Substitutions in an antibody Fv against a Sutcliffiella DUF3992 domain-containing protein

Target, the DUF3992 domain-containing protein from Sutcliffiella (possibly one domain of it), whose residues carry no prefix: MSVVTWCFEKEREKVTDSFSGHFSLGCGEENVVLWESNKSVAVCTLSVFLAESCGEGVTVQVVDRKGCVETFTVTTNNTRSRTFKNVKEIRVTCEPGLQSFFCYGRYCCDVHYFI

Starting Fv, with heavy (H:) and light (L:) chains each numbered sequentially: VH: QVQLTESGPGLVAPSQSLSITCTVSGFSLTSFGVHWVRQPPGKGLEWLVVIGADGSTKYNSALKSRLSISKDNSKSQVFLKMNSLQTDDTAMYYCARERHLEYWGQGTTLTVSS VL: DIELTQSPATLSVTPGDSVSLSCRASQSIGIKLHWYQQKSHESPRLLIKYADERDSGIPSRFSGSGSGTDFTLSINSVETEDFGMYFCQQRDNGILTFGGGTKLEIK

Computed backbone of the complex, before any changes:
């Protein structure tokens, strides 16, 4: 269970959202959306833990509002955390392989934006 | 509506082979793998083998030389074979669906006795 | 091979008591520990996955905790339907191992 904490400055409202989730994907499932925002996102800090994978890991895709995609890999039993700007979507791909028969992981994300 | 149902011979003499079938419904064998787990009377659970959606397999290393698993996707059936049965192979045999073994069959009893 | 050791082997309680069941792994398995319930003459039922995540439909009186090598299944206010066997299970590289089980019985 995640606790959402809000911080505000009086003249400009800074919003901080914190959320977490998990993913369970079949081997070879590609570009599965974990989170999507319809609002501008100034900064997003994403942490992904991978417990199960079919191949060597999962590929995380972070899509910004200009359509540029940054990717990184999380290997089994590891956590990887990164900070991104202007995020529109976060996606995950379960790489194929024979280590396990599905991918499972958990993630959390801190998002900072102004309204 | 996910269901798994095991069927097998019940009683088998030592040194013979076991052949048991897991018939599934409510999901496709091309989307989910199936595990076999056994339980001797009054004892704990022992994992045997899995066949994945793509047909790949992994075996309990202690039993691998005597086990084989296969499936027929169109018939929704998974087949377990175990050779060279001994009395300590007497157990309830279950099939269960991955990913986290959420769904189990009712099990089928195998007794290995002369 | 990863071994799972469950304790106690038997736990006798009265309905309404709260209990904790232990599972210890021979080496660190992170959070990759799952719990199953098996009532008499029934198939196993998944309760908890990944140390603390209840499966769908599992009552909130069941909870799991732990990481690394030491894991606990807690039942808050045991009900008569909760008596039976409890097994822990781990997966490593697609290979599954079960603990020996804890019997929860009425005192």
């Amino acid at each position: 269970m995640s606790v959402v904490t809000w911080c505000f400055e009086k003249e400009r409202e800074k919003v901080t959202d914190s959320f977490s989730g998990h993913f369970s994907l079949g081997c070879g499932e590609e570009n599965v959306v974990l989170w999507e925002s319809n609002k501008s996102v100034a900064v997003c800090t994403l942490s992904v833990f991978l417990a199960e994978s079919c191949g060597e890991g999962v590929t995380v895709q972070v899509v910004d509002r200009k359509g540029c995609v940054e990717t990184f890999t999380v290997t089994t039993n590891n956590t990887r955390s990164r900070t991104f700007k202007n995020v529109k979507e976060i996606r995950v791909t379960c790489e194929p392989g024979l280590q396990s028969f599905f991918c499972y992981g958990r993630y959390c994300c801190d998002v900072h934006y102004f309204i | 509506q996910v269901q798994l149902t095991e069927s097998g011979p019940g009683l088998v003499a030592p040194s013979q082979s076991l052949s048991i079938t897991c018939t599934v419904s409510g999901f496709s064998l091309t989307s989910f793998g199936v595990h076999w787990v056994r339980q001797p009377p009054g004892k704990g659970l022992e994992w045997l083998v899995v066949i994945g959606a793509d047909g790949s397999t992994k075996y309990n290393s202690a039993l691998k030389s005597r086990l084989s698993i296969s499936k027929d996707n169109s018939k929704s059936q998974v087949f377990l074979k175990m050779n060279s049965l001994q009395t300590d192979d007497t157990a309830m045999y279950y099939c269960a669906r991955e990913r986290h073994l959420e769904y189990w069959g009712q099990g089928t009893t195998l007794t290995v006795s002369s | 091979d990863i071994e799972l050791t469950q304790s106690p082997a038997t736990l006798s309680v009265t309905p309404g008591d709260s209990v904790s069941l232990s599972c210890r792994a021979s080496q660190s398995i992170g959070i990759k520990l799952h719990w199953y319930q098996q009532k008499s003459h029934e198939s196993p039922r998944l309760l908890i996955k990944y140390a603390d995540e209840r499966d769908s439909g599992i009552p909130s009186r069941f909870s799991g905790s732990g990481s690394g090598t030491d894991f606990t299944l807690s039942i808050n206010s045991v009900e008569t339907e909760d008596f039976g066997m409890y097994f822990c299970q781990q997966r490593d590289n697609g290979i599954l191992t079960f603990g020996g089980g804890t019997k929860l019985e009425i005192k």

All structures here, and all gains, losses and ties in binding, are computed estimates rather than measurements.

Step 1. Due to H:E98F/L:Y50W, the predicted interaction was severely undermined. In the starting design, H:E98 in CDR-H3 lay against F101. L:Y50 in CDR-L2 nestled against A51, E52 and Y104, hydrogen-bonded to E52 and made a backbone hydrogen bond with R106. Tryptophan may be too bulky for that spot, but the variant could not be placed reliably, so neither substitution could be singled out.

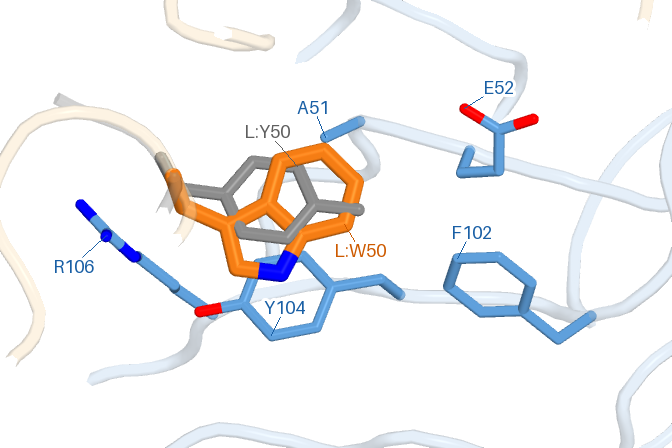
L:Y50W beside A51, E52, F102, Y104 and R106, with the old side chain in gray, the new one in orange and target residues in blue. In every panel, a dashed line is a polar contact in that particular model; the text follows the consensus of the predictions, so the two can differ.

Step 2. For predicted binding to the target, L:Y50H/L:G94L was harmful. The histidine kept the bonds to E52 and R106 and touched F102 and Y104, but no longer packed against A51 or E52. In CDR-L3, L:L94 reached Q99, S100 and F101, where glycine had only grazed Q99, while L:K32 lost its hydrogen bond to N77. A smaller polar ring apparently could do only part of tyrosine's job, though the leucine may share the blame.

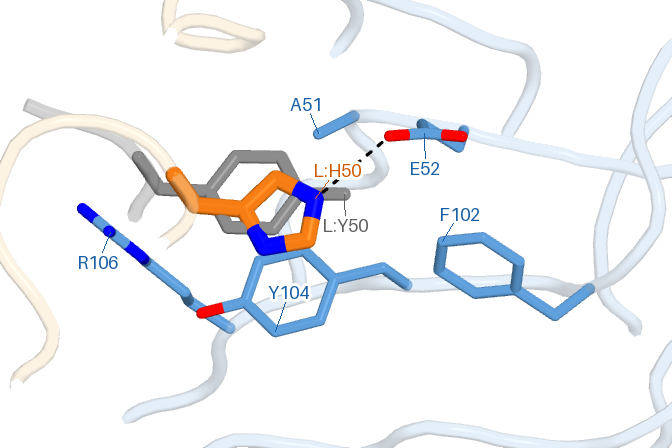
L:Y50H with A51, E52, F102, Y104 and R106.

Step 3. L:G30H/L:K32R gave a binder predicted to bind more strongly than the starting design, and it became the running best. Both positions are in CDR-L1. Glycine had made no lasting contact, whereas L:H30 rested against N77 and hydrogen-bonded to it. L:R32 kept lysine's hydrogen bonds to N77 and the A51 backbone, and leaned on E52 instead of A51. The extra polar partner for the N77 amide plausibly helped, as might arginine's broader charged group near acidic E52.

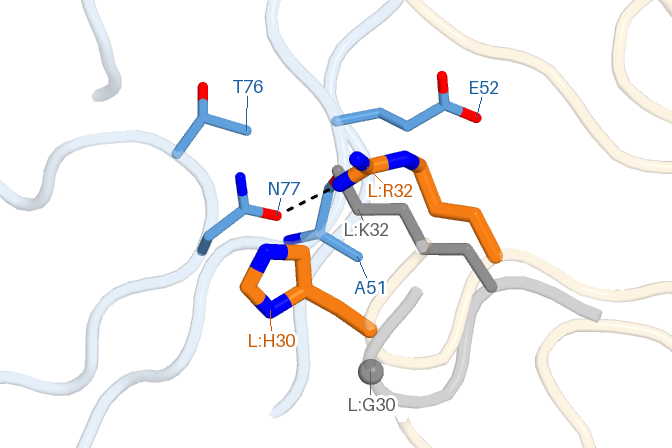
L:K32R and L:G30H with A51, E52, T76 and N77.

Step 4. Following H:S56D/L:Y50D, the complex showed badly impaired binding in the prediction, and no dependable binding mode emerged. H:S56 in CDR-H2 had only brushed F101, so the more evident loss was the L:Y50 ring. Aspartate is too short to fill its place and would put a negative charge near E52.

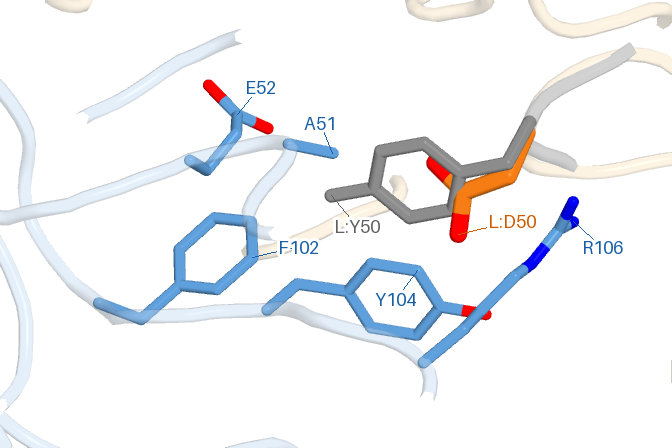
L:Y50D, laid onto the earlier design's pose, with A51, E52, F102, Y104 and R106.

Step 5. Due to L:E53Y/L:R91L, the modelled interaction was greatly weakened. L:E53 in CDR-L2 had touched H22, hydrogen-bonded to Y104 and formed a salt bridge with R106. L:R91 in CDR-L3 had formed a salt bridge with E52 and lain against F102. The variant's position on the target was uncertain, but neutral side chains cannot replace either charge pair, which is a likely cause.

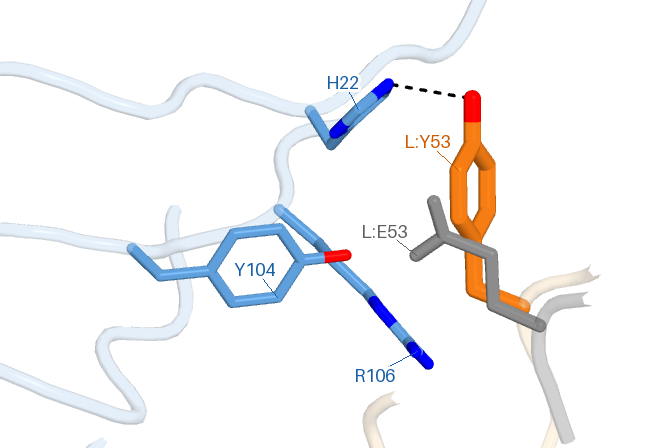
L:E53Y with H22, Y104 and R106.

Step 6. For binding to the target, H:E98R/L:E53K was predicted to be very harmful. L:K53 still touched H22, but the Y104 hydrogen bond and R106 salt bridge were gone. H:R98 made no lasting contact, where glutamate had by now only skimmed F101. The charge reversal beside positive R106 was the more obvious suspect.

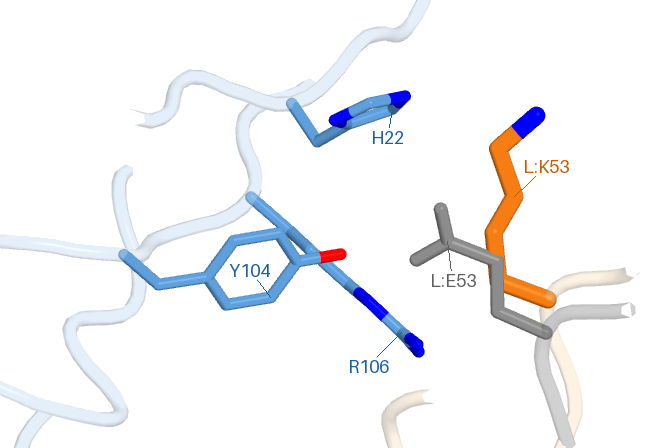
L:E53K with H22, Y104 and R106.

Step 7. With L:Y50E/L:R91N, the binder was expected to bind far more weakly than the running best. Its placement was too uncertain to read new contacts. On chemical grounds, E52 stood to suffer on both sides: it lost its arginine partner, and the tyrosine that had hydrogen-bonded to it became a like-charged carboxylate.

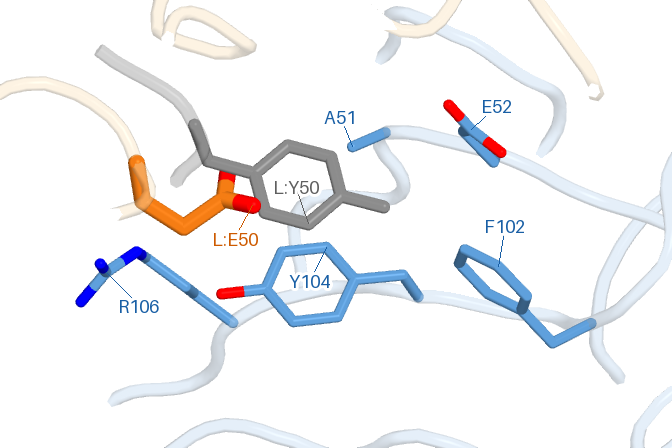
L:Y50E with A51, E52, F102, Y104 and R106.

Step 8. Following H:R99P/L:R32K, predicted binding was impaired. H:R99 in CDR-H3 had hydrogen-bonded to the side chain and backbone of S24 and stretched along L25 and F102. Proline, which has no hydrogen to donate, kept only the F102 contact. The restored lysine still bonded to N77 and the A51 backbone, but the L:H30 bond to N77 and the L:Y50 bond to E52 disappeared. H:K58 gained a bond to the Q99 backbone, evidently too little to compensate.

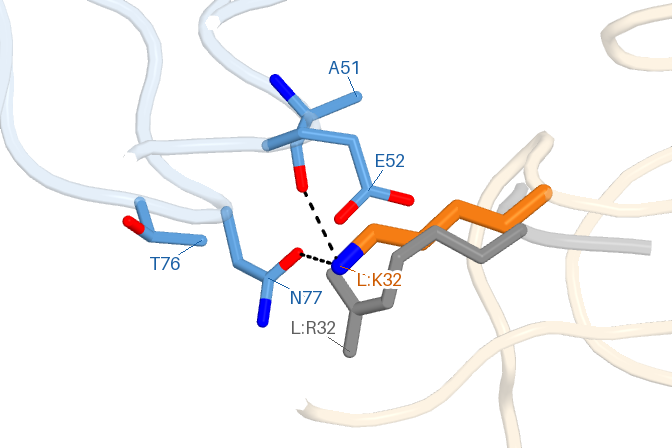
L:R32K with A51, E52, T76 and N77.

Step 9. Due to H:E98F/L:Y50R, the computed interaction was sharply undermined, with no trustworthy structure for the complex. Arginine might in principle pair with E52, but it would also sit near R106 and lacks the ring that had fitted against A51 and Y104. As in step 1, H:E98F came along, so its own effect stayed unknown.

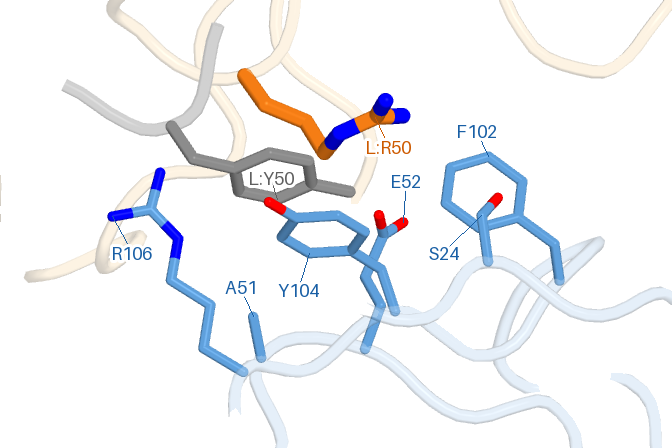
L:Y50R with S24, A51, E52, F102, Y104 and R106.

Step 10. For predicted binding, H:V50R/L:H30N was essentially inconsequential, and the running best was kept. H:R50 in CDR-H2 lay against F101 as valine had, and H:H35 and H:E98 closed in on that ring while H:K58 left it. L:N30 touched N77 without hydrogen-bonding to it. Either that bond was dispensable or the rearrangement around F101 offset its loss.

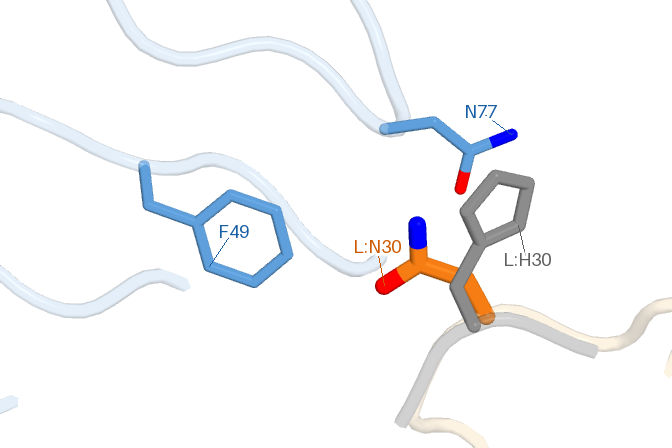
L:H30N with F49 and N77.

Step 11. L:I31L/L:Y50S produced a binder predicted to bind much more weakly than the running best. L:L31 in CDR-L1 kept isoleucine's contact with F49 but not with A51. L:S50 hardly reached A51, Y104 or R106 and no longer bonded to E52, and L:R32 lost its bond to the A51 backbone. H:H100 gained a contact with Y104 and L:N93 a backbone bond with Q99, yet serine probably left too large a gap. A hydroxyl without the ring seemed insufficient.

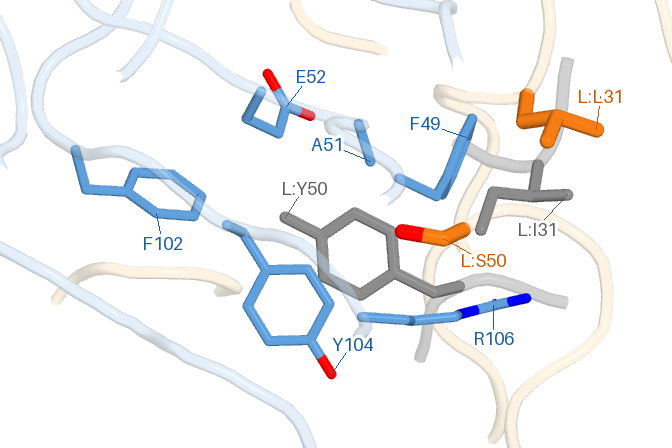
L:Y50S and L:I31L with F49, A51, E52, F102, Y104 and R106.

Step 12. Following H:G52N/L:E53Q, the modelled complex showed impaired binding. L:Q53 hydrogen-bonded to H22 and Y104 but, being neutral, gave up the R106 salt bridge. H:N52 in CDR-H2 pressed against F101, which glycine had scarcely reached, while H:V50 and H:K58 lost that ring and H:R99 lost its S24 backbone bond. Both the missing charge and crowding around F101 could have contributed.

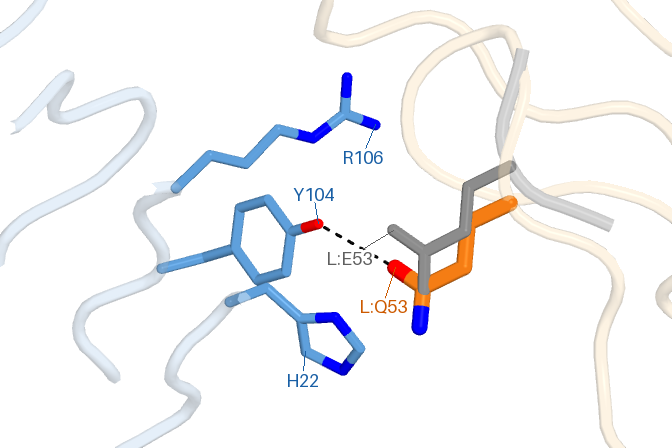
L:E53Q with H22, Y104 and R106.

Step 13. Due to H:F32Y/L:I31V, the predicted interaction was reinforced, and both substitutions entered the running best. Neither the old nor the new ring at position 32 of CDR-H1 held a steady contact with the target. The smaller L:V31 stayed against F49 and let go of A51, and H:H100 gained a contact with Y104. Similar shifts had appeared in step 11, so the contacts did not clearly explain the gain.

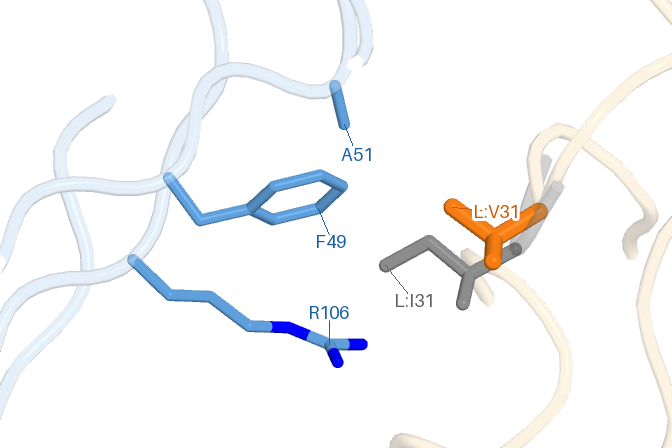
L:I31V with F49, A51 and R106.

Step 14. For binding to the target, H:R99P/L:D52H was computed to be harmful. Proline again kept F102 and gave up S24 and L25. L:D52 in CDR-L2 had formed a salt bridge with R106, but histidine only grazed that arginine, and the L:Y50 backbone bond to R106 went too. A largely neutral ring was probably a poor stand-in for the carboxylate.

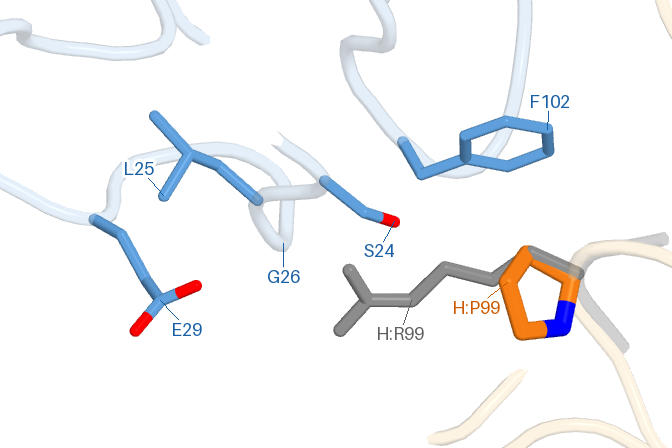
H:R99P with S24, L25, G26, E29 and F102.

Step 15. With H:S31T/H:S56H, the binder was predicted to bind more strongly than the running best and replaced it. Position 31 in CDR-H1 had no lasting target contact before or after. Where serine had just brushed F101, H:H56 settled against L98 and F101 and hydrogen-bonded to the S100 backbone. Histidine, offering both a flat face and polar nitrogens to this loop, was the likelier source of the gain.

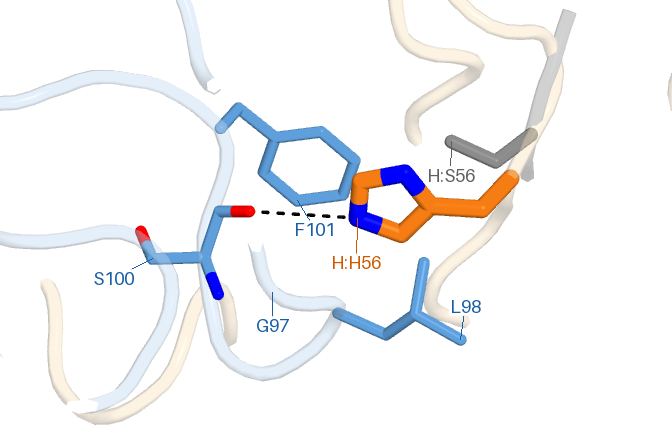
H:S56H with G97, L98, S100 and F101.

Step 16. Following H:R99P/H:L101G, predicted binding was about unchanged, and the running best stood. Proline once more touched only F102, and CDR-H3 position 101 stayed off the target. This time, however, H:H100 picked up a hydrogen bond to S24 and H:E98 met F102. Glycine may have freed the loop so that a neighbor could cover for the arginine, which would make H:R99 replaceable in some settings.

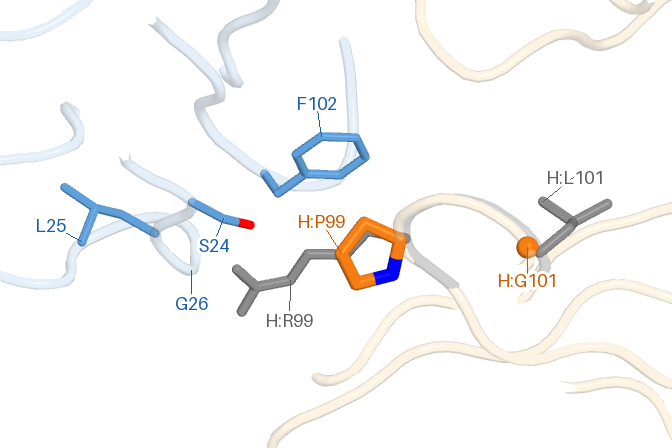
H:R99P and H:L101G with S24, L25, G26 and F102.

Step 17. Due to H:K58Y/H:R99I, the modelled interaction was heavily undermined. H:I99 retained F102 but lost L25 and could not hydrogen-bond to S24, and no neighbor stepped in. H:Y58 in CDR-H2 kept lysine's F101 contact and bonded to the L98 backbone, but H:H56 lost its bond to S100. Leaving S24 unpartnered and disturbing H:H56 may both have mattered.

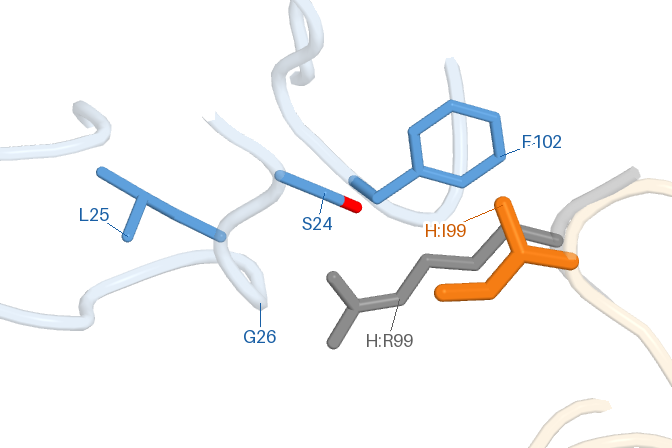
H:R99I with S24, L25, G26 and F102.

Step 18. For predicted binding, H:R99L/L:D52Y was very harmful. Leucine, like isoleucine, held only F102. L:Y52 lay against R106 and hydrogen-bonded to it, but the salt bridge was lost. Hydrophobic bulk and a neutral hydrogen bond apparently did not make up for the polar and charged contacts they replaced.

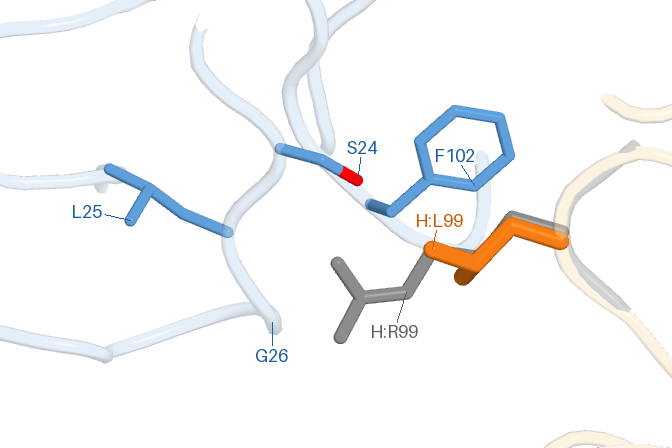
H:R99L with S24, L25, G26 and F102.

The best design overall came from step 15 and carried H:S31T/H:F32Y/H:S56H/L:G30H/L:I31V/L:K32R. It had a confidently modelled interface and was predicted to bind far better than the start.

Its sequence: VH: QVQLTESGPGLVAPSQSLSITCTVSGFSLTTYGVHWVRQPPGKGLEWLVVIGADGHTKYNSALKSRLSISKDNSKSQVFLKMNSLQTDDTAMYYCARERHLEYWGQGTTLTVSS VL: DIELTQSPATLSVTPGDSVSLSCRASQSIHVRLHWYQQKSHESPRLLIKYADERDSGIPSRFSGSGSGTDFTLSINSVETEDFGMYFCQQRDNGILTFGGGTKLEIK

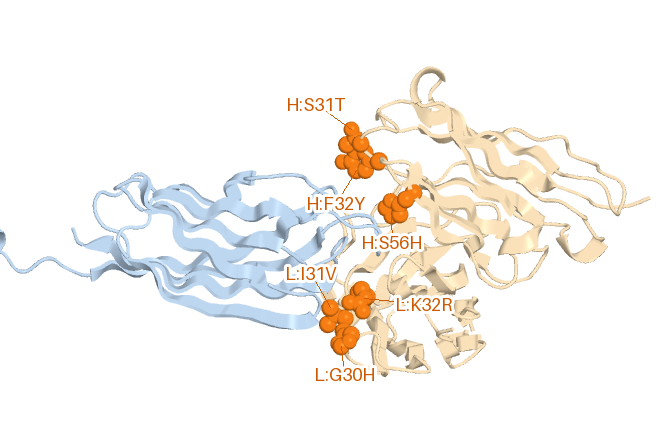
The whole final complex, with the target in pale blue, the binder in pale orange and side chains that differ from the start as orange spheres.

Since substitutions always came in pairs, each position's role is an inference. The predictions favor a light chain that complements the target's charged strands: tyrosine at L:50 among A51, E52 and Y104, acids at L:52 and L:53 facing R106, and arginine at L:91 facing E52. Next to these, they favor a small hydrophobic residue at L:31 against F49, arginine at L:32 for N77 and the A51 backbone, and a polar side chain at L:30 that reaches N77.

On the heavy chain, they favor surrounding F101 with H:V50, H:K58, H:E98 and a histidine at H:56 that also bonds to the loop backbone. H:H100 covers F102 and Y104, and S24 appears to need a hydrogen-bonding partner, most dependably H:R99. The things to avoid are replacing L:Y50, neutralizing or reversing the charges that face R106 and E52, and putting an aliphatic residue at H:99 with nothing else to satisfy S24.